Swaps in a nanobody against PqqD

The target was coenzyme PQQ synthesis protein D (PqqD) from Eubacteriales: MREAKYKMFYAAGNYWIMSCDSSDEQYMTPIIINETGAVIWKYLSECNSLNETAQRLSDFYGITIEDAKADVSLFTDSLRKYGIKYI

The starting nanobody, numbered sequentially along its chain, was: DVQLVESGGGLVQPGGSLRLSCAASGRSLIFQDVGWFRQAPGKAREFVVAINTDGKTKDAVSLEGRFTISRDNAKNTVYLQINSLRPEDTAVYYCASVDNFFPTVLVDEEEYDYWGQGTLVTVSS

Here is the predicted structure of the unmutated complex.
Amino acid sequence: MREAKYKMFYAAGNYWIMSCDSSDEQYMTPIIINETGAVIWKYLSECNSLNETAQRLSDFYGITIEDAKADVSLFTDSLRKYGIKYI
Amino acid sequence: DVQLVESGGGLVQPGGSLRLSCAASGRSLIFQDVGWFRQAPGKAREFVVAINTDGKTKDAVSLEGRFTISRDNAKNTVYLQINSLRPEDTAVYYCASVDNFFPTVLVDEEEYDYWGQGTLVTVSS
């Protein structure tokens, strides 16, 4: 189960990622992601493994499991630019 | 990796219309922003129009809304509709794509990772 350091919510037409903890040690400026990023985030938060995440993403979009795995990896790499480390 | 192939270029009369296609293979465009760029003879390549994964678009203001992008994810294809063609629209038109998980529509060619070989549009003068 992934750590609950971050939450996603929908507001003002956007998907937002923000810190769950308001302490200065874990604070980050909220960021906006697009709809496809939001789907990946949701499955990452609900699933116990990257393989499970990729399978659900594959089923949802009708893409191959290999493409889904690549897209999950690219998404998590993109988040690291904002200091969001997702394992 | 993504391979992009443009098609639909050719010789057209001023005032005419043309539709270009950008067919992707290798991976789905579902997670990719797609942009059209063009390079006229003797000029630098310039931004034309782009569409993000959410369907939001941005076009170059100088083109006065004559260029419209659309995507068909089921066909893994993006289209460029060019209306009211002018001789200055003569150029090689390139399709480009990049993985993007953020809502900003990308307009700089340096942001794009995958590029097609281009298709020539010639507008008679």

All structures and outcomes below were computed, and none was measured in an assay.

1. In the I30S/D54Y/F101N mutant, predicted recognition of the target was far poorer than in the reference, initially the starting nanobody. No reliable complex emerged. In the reference, binder I30 (CDR1) had rested on target Y61, and D54 (CDR2) had hydrogen-bonded to the backbone of target E35. Binder F101 (CDR3) had lain against target G37, I40, L74 and F75, a nonpolar patch that a small, polar asparagine probably filled badly.

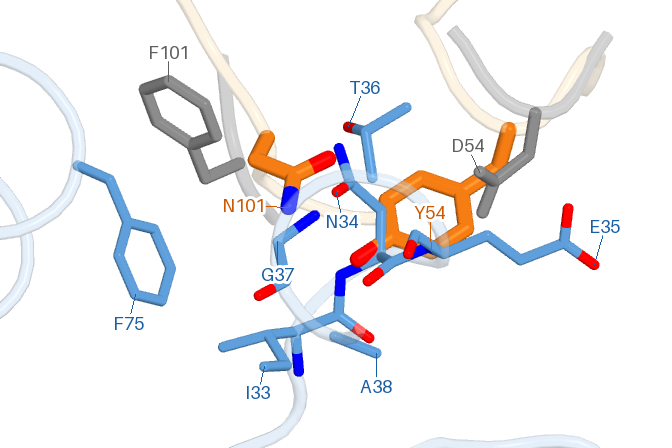
F101N and D54Y near target N34, E35 and F75, with the mutant laid onto the earlier pose, old side chains gray, new ones orange and target residues blue. Each close-up shows one of several predicted models, with close polar atoms joined by dashes; the text counts only contacts that most of the models share.

2. In simulations of the complex, the D99Y/F101L/F102Y/P103I mutant was predicted to bind far less favorably than the reference, and its position was uncertain. All these swaps fell in CDR3, where binder D99 had touched target L74, F102 had covered target I33, S78 and Y82, and P103 had met target I32 and I33. Losing the F101 ring and the rigid proline together may have unsettled the loop.

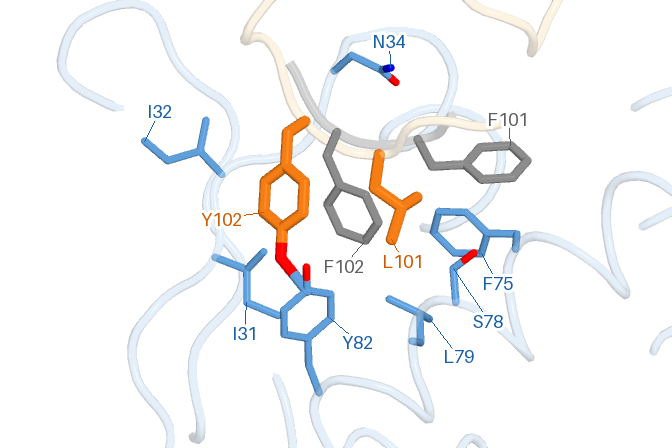
F101L and F102Y beside target N34, F75, S78 and Y82.

3. With I30S, F31L and D108K, the predicted interaction suffered greatly. The mutant could not be placed with confidence. Binder F31 (CDR1) had reached target T36, I40, L57, Y61 and D71, so shrinking it along with I30 plausibly thinned the hydrophobic contact. D108K reversed a CDR3 charge that had no steady partner on the target.

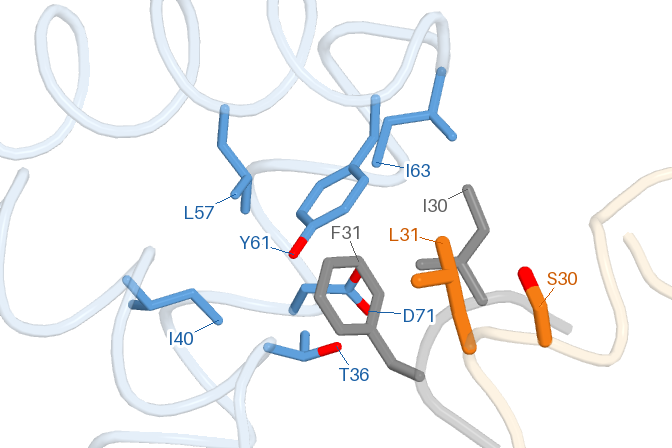
F31L and I30S near target T36, I40 and Y61.

4. Given I30Y and N100K, the mutant was expected to fall far short of the reference in binding. Tyrosine added bulk beside target Y61, and lysine put a long, charged side chain where binder N100 (CDR3) had formed a backbone hydrogen bond to target N34. Without a trustworthy pose, neither swap could be singled out.

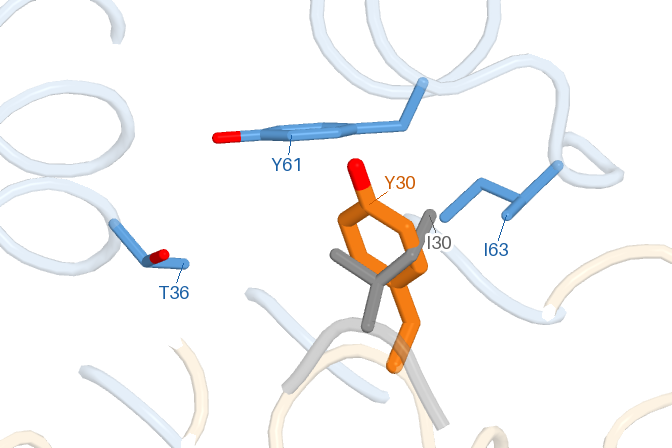
I30Y beside target T36, Y61 and I63.

5. In our computational screen, F31L with P103Y was predicted to weaken binding greatly. No dependable arrangement of the chains was found. Leucine offered less surface to target Y61 and its neighbors, while tyrosine replaced the compact proline against target I32 and I33, possibly crowding that strand.

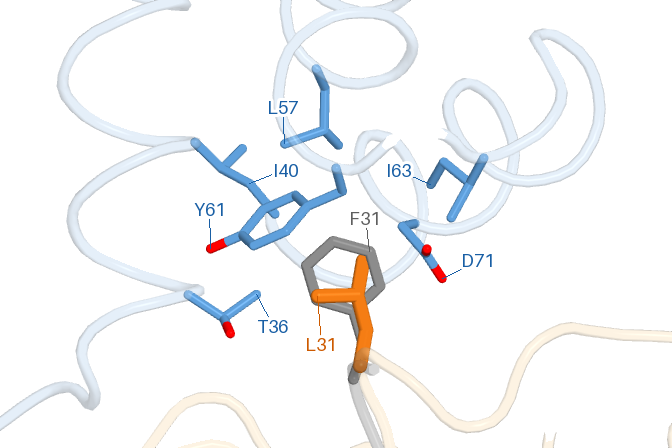
F31L among target T36, I40, L57 and Y61.

6. In the P103S/T104V/D108K/D113T mutant, modelled recognition was poorer than in the reference. Of these CDR3 residues, only P103 had held steady contact with the target. Removing the proline and two acidic side chains could have altered the loop's shape and charge, but the pose was too uncertain to tell.

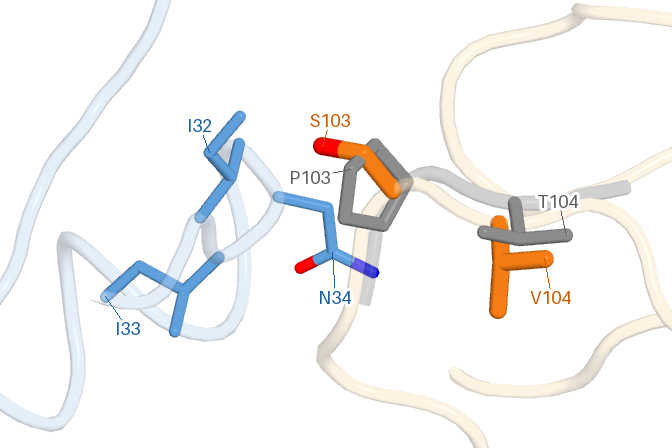
P103S and T104V near target I32, I33 and N34.

7. In simulations, the I30P/F31N/D54E/P103H mutant was predicted to bind less favorably than the reference, with no well-defined complex. Proline constrained the CDR1 backbone, and asparagine put a polar group against target I40 and Y61. Binder E54 kept a negative charge near target E35, while H103 brought a polar ring to target I32 and I33. Any of these could have contributed.

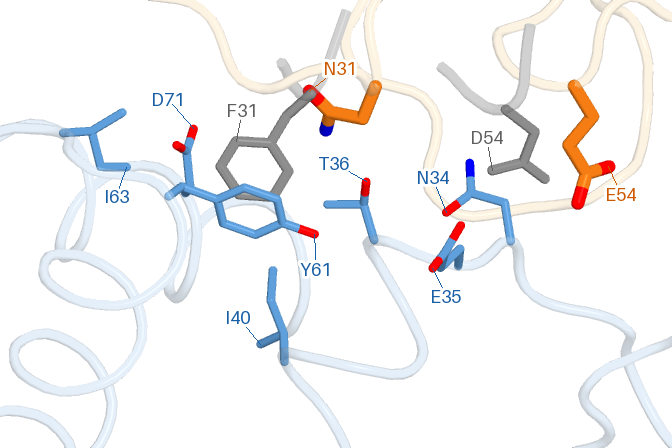
F31N and D54E near target E35, T36, I40 and Y61.

8. With F31L, D99F and F102Y, the predicted interaction benefited, and this mutant became the reference. Binder D99 had sat close to the like charge of target D71, whereas F99 packed against target I40, D71 and L74, presumably trading repulsion for nonpolar contact. Binder Y102 hydrogen-bonded to target S78 and, through its backbone, to target N34. The smaller L31 kept only target T36 and Y61. Elsewhere, binder R27 (CDR1) gained a salt bridge to target D67, and T53 (CDR2) lost its hydrogen bond to target N34. F31L and F102Y had both appeared in poorer mutants, so their company evidently mattered.

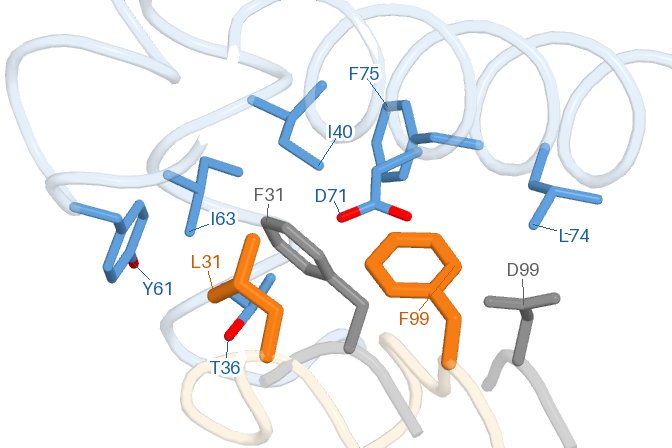
F31L and D99F beside target I40, Y61, D71 and L74.

9. Given D54R and F101H, the mutant was expected to roughly equal the reference in binding, and it was not kept. Binder R54 turned a like-charge pairing with target E35 into a salt bridge. H101 preserved the backbone hydrogen bond to target N34 and the packing on target F75, and hydrogen-bonded to target S78. Binder I30 lost contact with target Y61. Gains and losses may have cancelled, or both swaps may have been neutral.

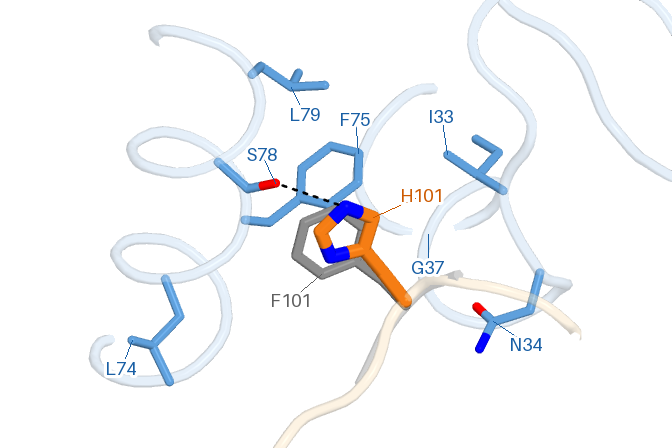
F101H near target N34, F75 and S78.

10. In the screen, L31I, D54L, F101G and Y102K together were predicted to weaken binding sharply, leaving no credible pose. Isoleucine changed the shape facing target Y61, and leucine put a nonpolar group beside target E35. The likelier damage was in CDR3, where glycine removed the ring against target F75 and lysine replaced the tyrosine bonded to target S78.

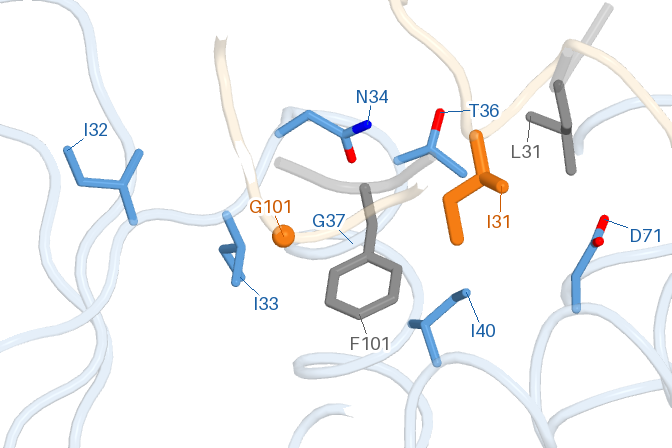
L31I and F101G near target N34, T36, G37 and I40.

11. In the S28P/I30S/V98I/P103S mutant, predicted recognition was about equal to that of the reference, which stayed in place. Binder P28 (CDR1) and S30 made no steady contact, giving up a light touch on target I63 and D67 and the packing on target Y61. Position 98 (CDR3) had no lasting contact before or after. Binder S103 lost target I33 but formed a backbone hydrogen bond with target I32. Binder F101 gained target T36, G37 and I40, as F99 lost I40 and D71 and L31 lost T36. Neither I30 nor P103 seemed indispensable here.

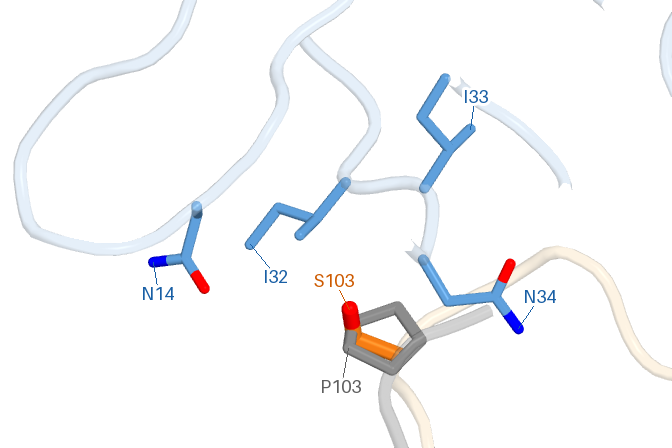
P103S beside target I32, I33 and N34.

12. In simulations, the K56R/V107T mutant was predicted to bind more favorably than the reference, and it took over that role. Binder K56 (CDR2) had no stable partner, but R56 hydrogen-bonded to target N14 and the backbone of target G13, as suits arginine's long reach and multiple donors. Position 107 (CDR3) had no steady contact either way. Binder Y102 also gained packing on target I33, and P103 on target N14. Arginine was the more visible explanation, although it was not tested alone.

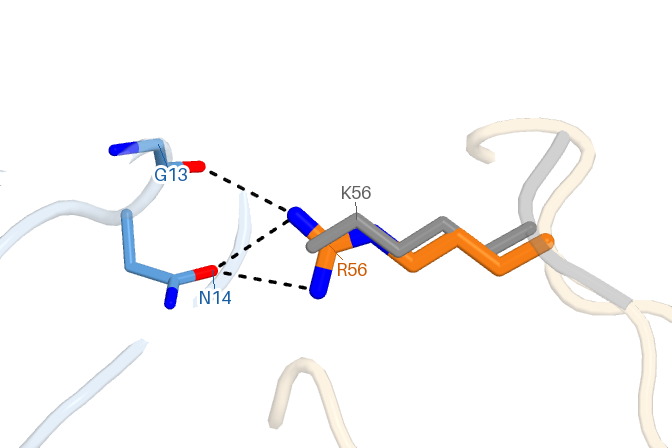
K56R beside target G13 and N14.

13. With S28L, L29I, I30A and Q32M, all in CDR1, the predicted interaction benefited, and the mutant was carried forward as the reference. Binder L28 only grazed target Y61 and I63, A30 gave up the packing on target Y61, and positions 29 and 32 still lacked steady contacts. Binder F101 gained target T36, G37 and I40, while L31 lost target T36, R56 lost target G13 and F99 lost target D71. The contacts did not clearly explain the gain, since a similar F101 shift in mutant 11 had brought none.

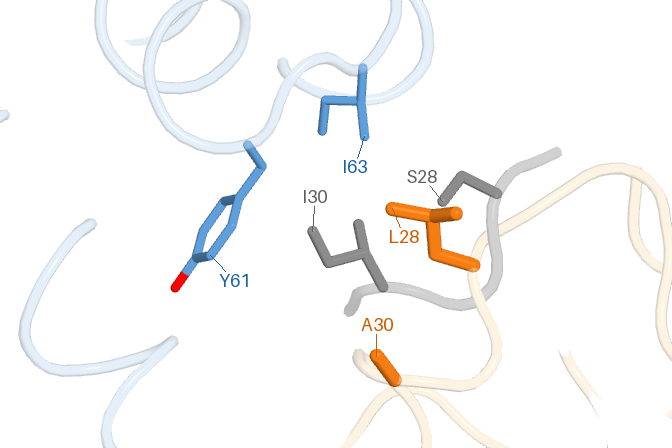
S28L and I30A near target Y61 and I63.

14. Given L28I, D54I, F99L and N100S, the mutant was expected to fall far below the reference in binding. Binder I28 and I54 only brushed the target, much like their predecessors. L99 touched target D71 instead of L74, while S100 kept the backbone hydrogen bond to target N34. Binder R27 lost its salt bridge to target D67, and Y102 its hydrogen bond to the backbone of target S78. The smaller residues at 99 and 100 may have let the binder shift.

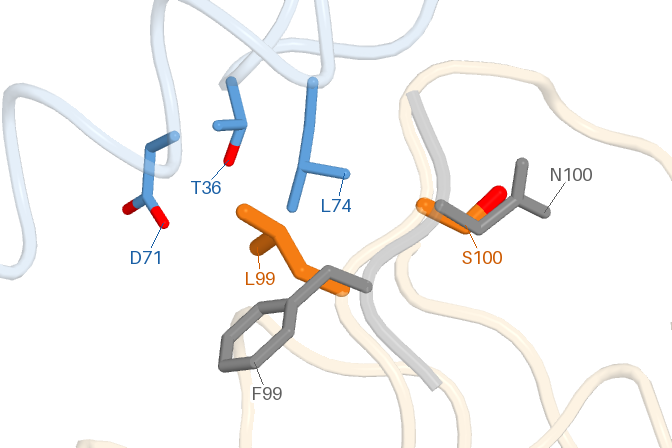
F99L and N100S near target T36, D71 and L74.

15. In the screen, T53S, Y102F, P103S and T107V together were predicted to weaken binding substantially. Binder Y102 had hydrogen-bonded to both the side chain and backbone of target S78. F102 lost those bonds, though it spread onto target I31 and L79. Binder S53 gained a hydrogen bond to target N34, S103 bonded to the backbone of target I32 and I33, and V107 made no steady contact. Since P103S had been tolerated in mutant 11, the missing hydroxyl at 102 was the leading suspect.

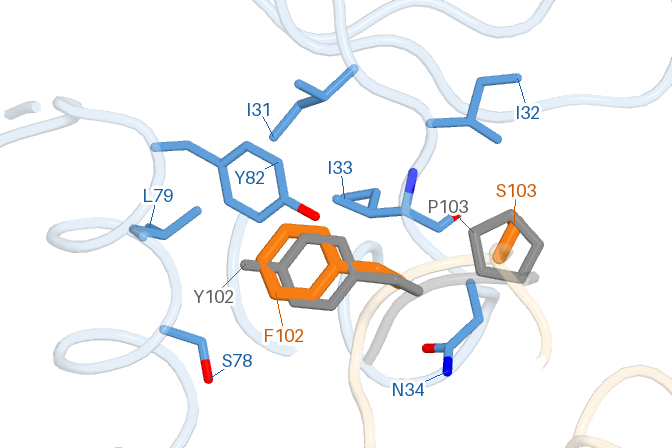
Y102F and P103S beside target I32, I33, S78 and Y82.

16. In the T53S/F99K/Y102F/P103A mutant, predicted recognition was much poorer than in the reference. Binder K99 formed a salt bridge with target D71 and still touched L74, A103 made a backbone hydrogen bond with target I32, and S53 only skimmed target N34. F102 again packed more widely but had no hydrogen bond to target S78, and binder R27 lost its bridge to target D67. The new charge pair apparently could not compensate.

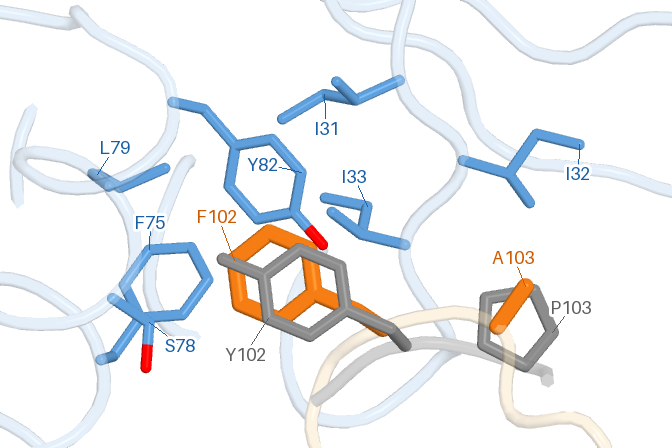
Y102F and P103A near target I32, I33, S78 and Y82.

17. In simulations, the Y102F/P103L mutant was predicted to bind far less favorably than the reference. Binder L103 kept target I32 but lost I33, and F102 stayed against target I33, S78 and Y82 without hydrogen bonding. The repeated losses with Y102F suggested that the tyrosine hydroxyl mattered, although a P103 swap accompanied its removal every time.

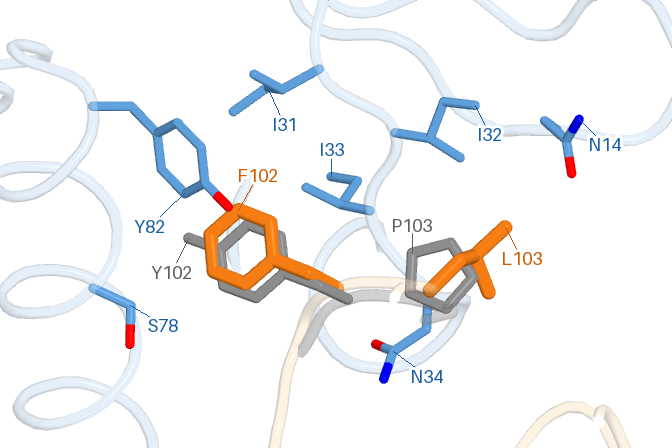
Y102F and P103L beside target I32, I33, S78 and Y82.

18. With L31E, N100F and F101Y, the predicted interaction suffered severely, and no convincing pose remained. Binder E31 put a charge where leucine had met target Y61, near an already acidic surface. F100 added bulk at the backbone link to target N34, and Y101 brought a hydroxyl to the nonpolar patch around target I40 and F75. Each was a plausible liability.

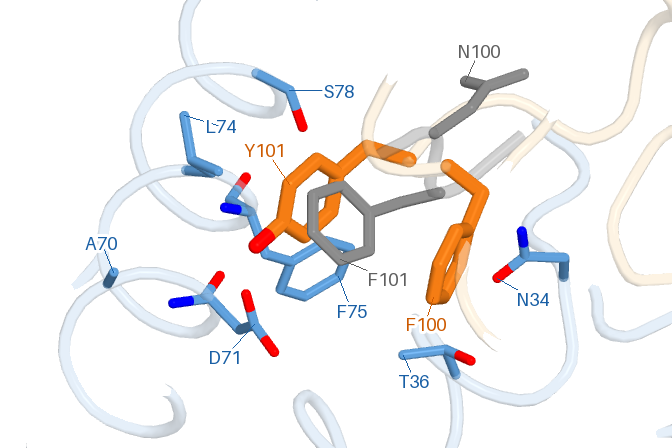
F101Y and N100F near target N34, L74 and F75, with the mutant laid onto the earlier pose.

The best design was mutant 13, which carried S28L, L29I, I30A, F31L, Q32M, K56R, D99F, F102Y and V107T. It was predicted to bind far better than the starting nanobody, with a confidently modelled interface.

Its sequence was: DVQLVESGGGLVQPGGSLRLSCAASGRLIALMDVGWFRQAPGKAREFVVAINTDGRTKDAVSLEGRFTISRDNAKNTVYLQINSLRPEDTAVYYCASVFNFYPTVLTDEEEYDYWGQGTLVTVSS

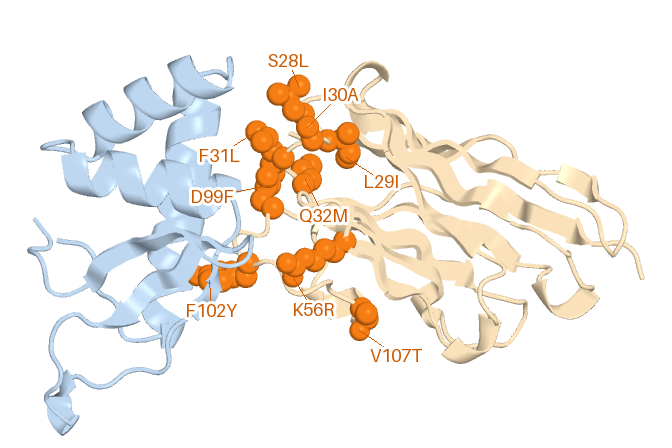
The whole final complex, with the target pale blue, the binder pale orange and side chains that differ from the start shown as orange spheres.

Against this target, the predictions favored an interface carried by binder positions 99 to 103. They favored phenylalanine at 99 against target L74, and N100 and F101 making backbone hydrogen bonds to target N34, with the F101 ring on target G37, I40, L74 and F75. At 102 they favored tyrosine, which both packed on target I33 and Y82 and hydrogen-bonded to target S78, followed by a compact residue, usually proline, against target I32 and I33. Outside CDR3, they favored R27 paired with target D67 and D71, and a hydrophobic residue at 31 against target Y61. Arginine at 56 came with a gain, though it was not among the final design's main contacts.

The predictions argued against an acidic residue at 99, replacing N100, removing the ring at 101, dropping the hydroxyl at 102 and adding bulk at 103. Because every mutant combined swaps, these preferences remained inferences, and extra salt bridges or broader packing did not by themselves ensure better predicted binding.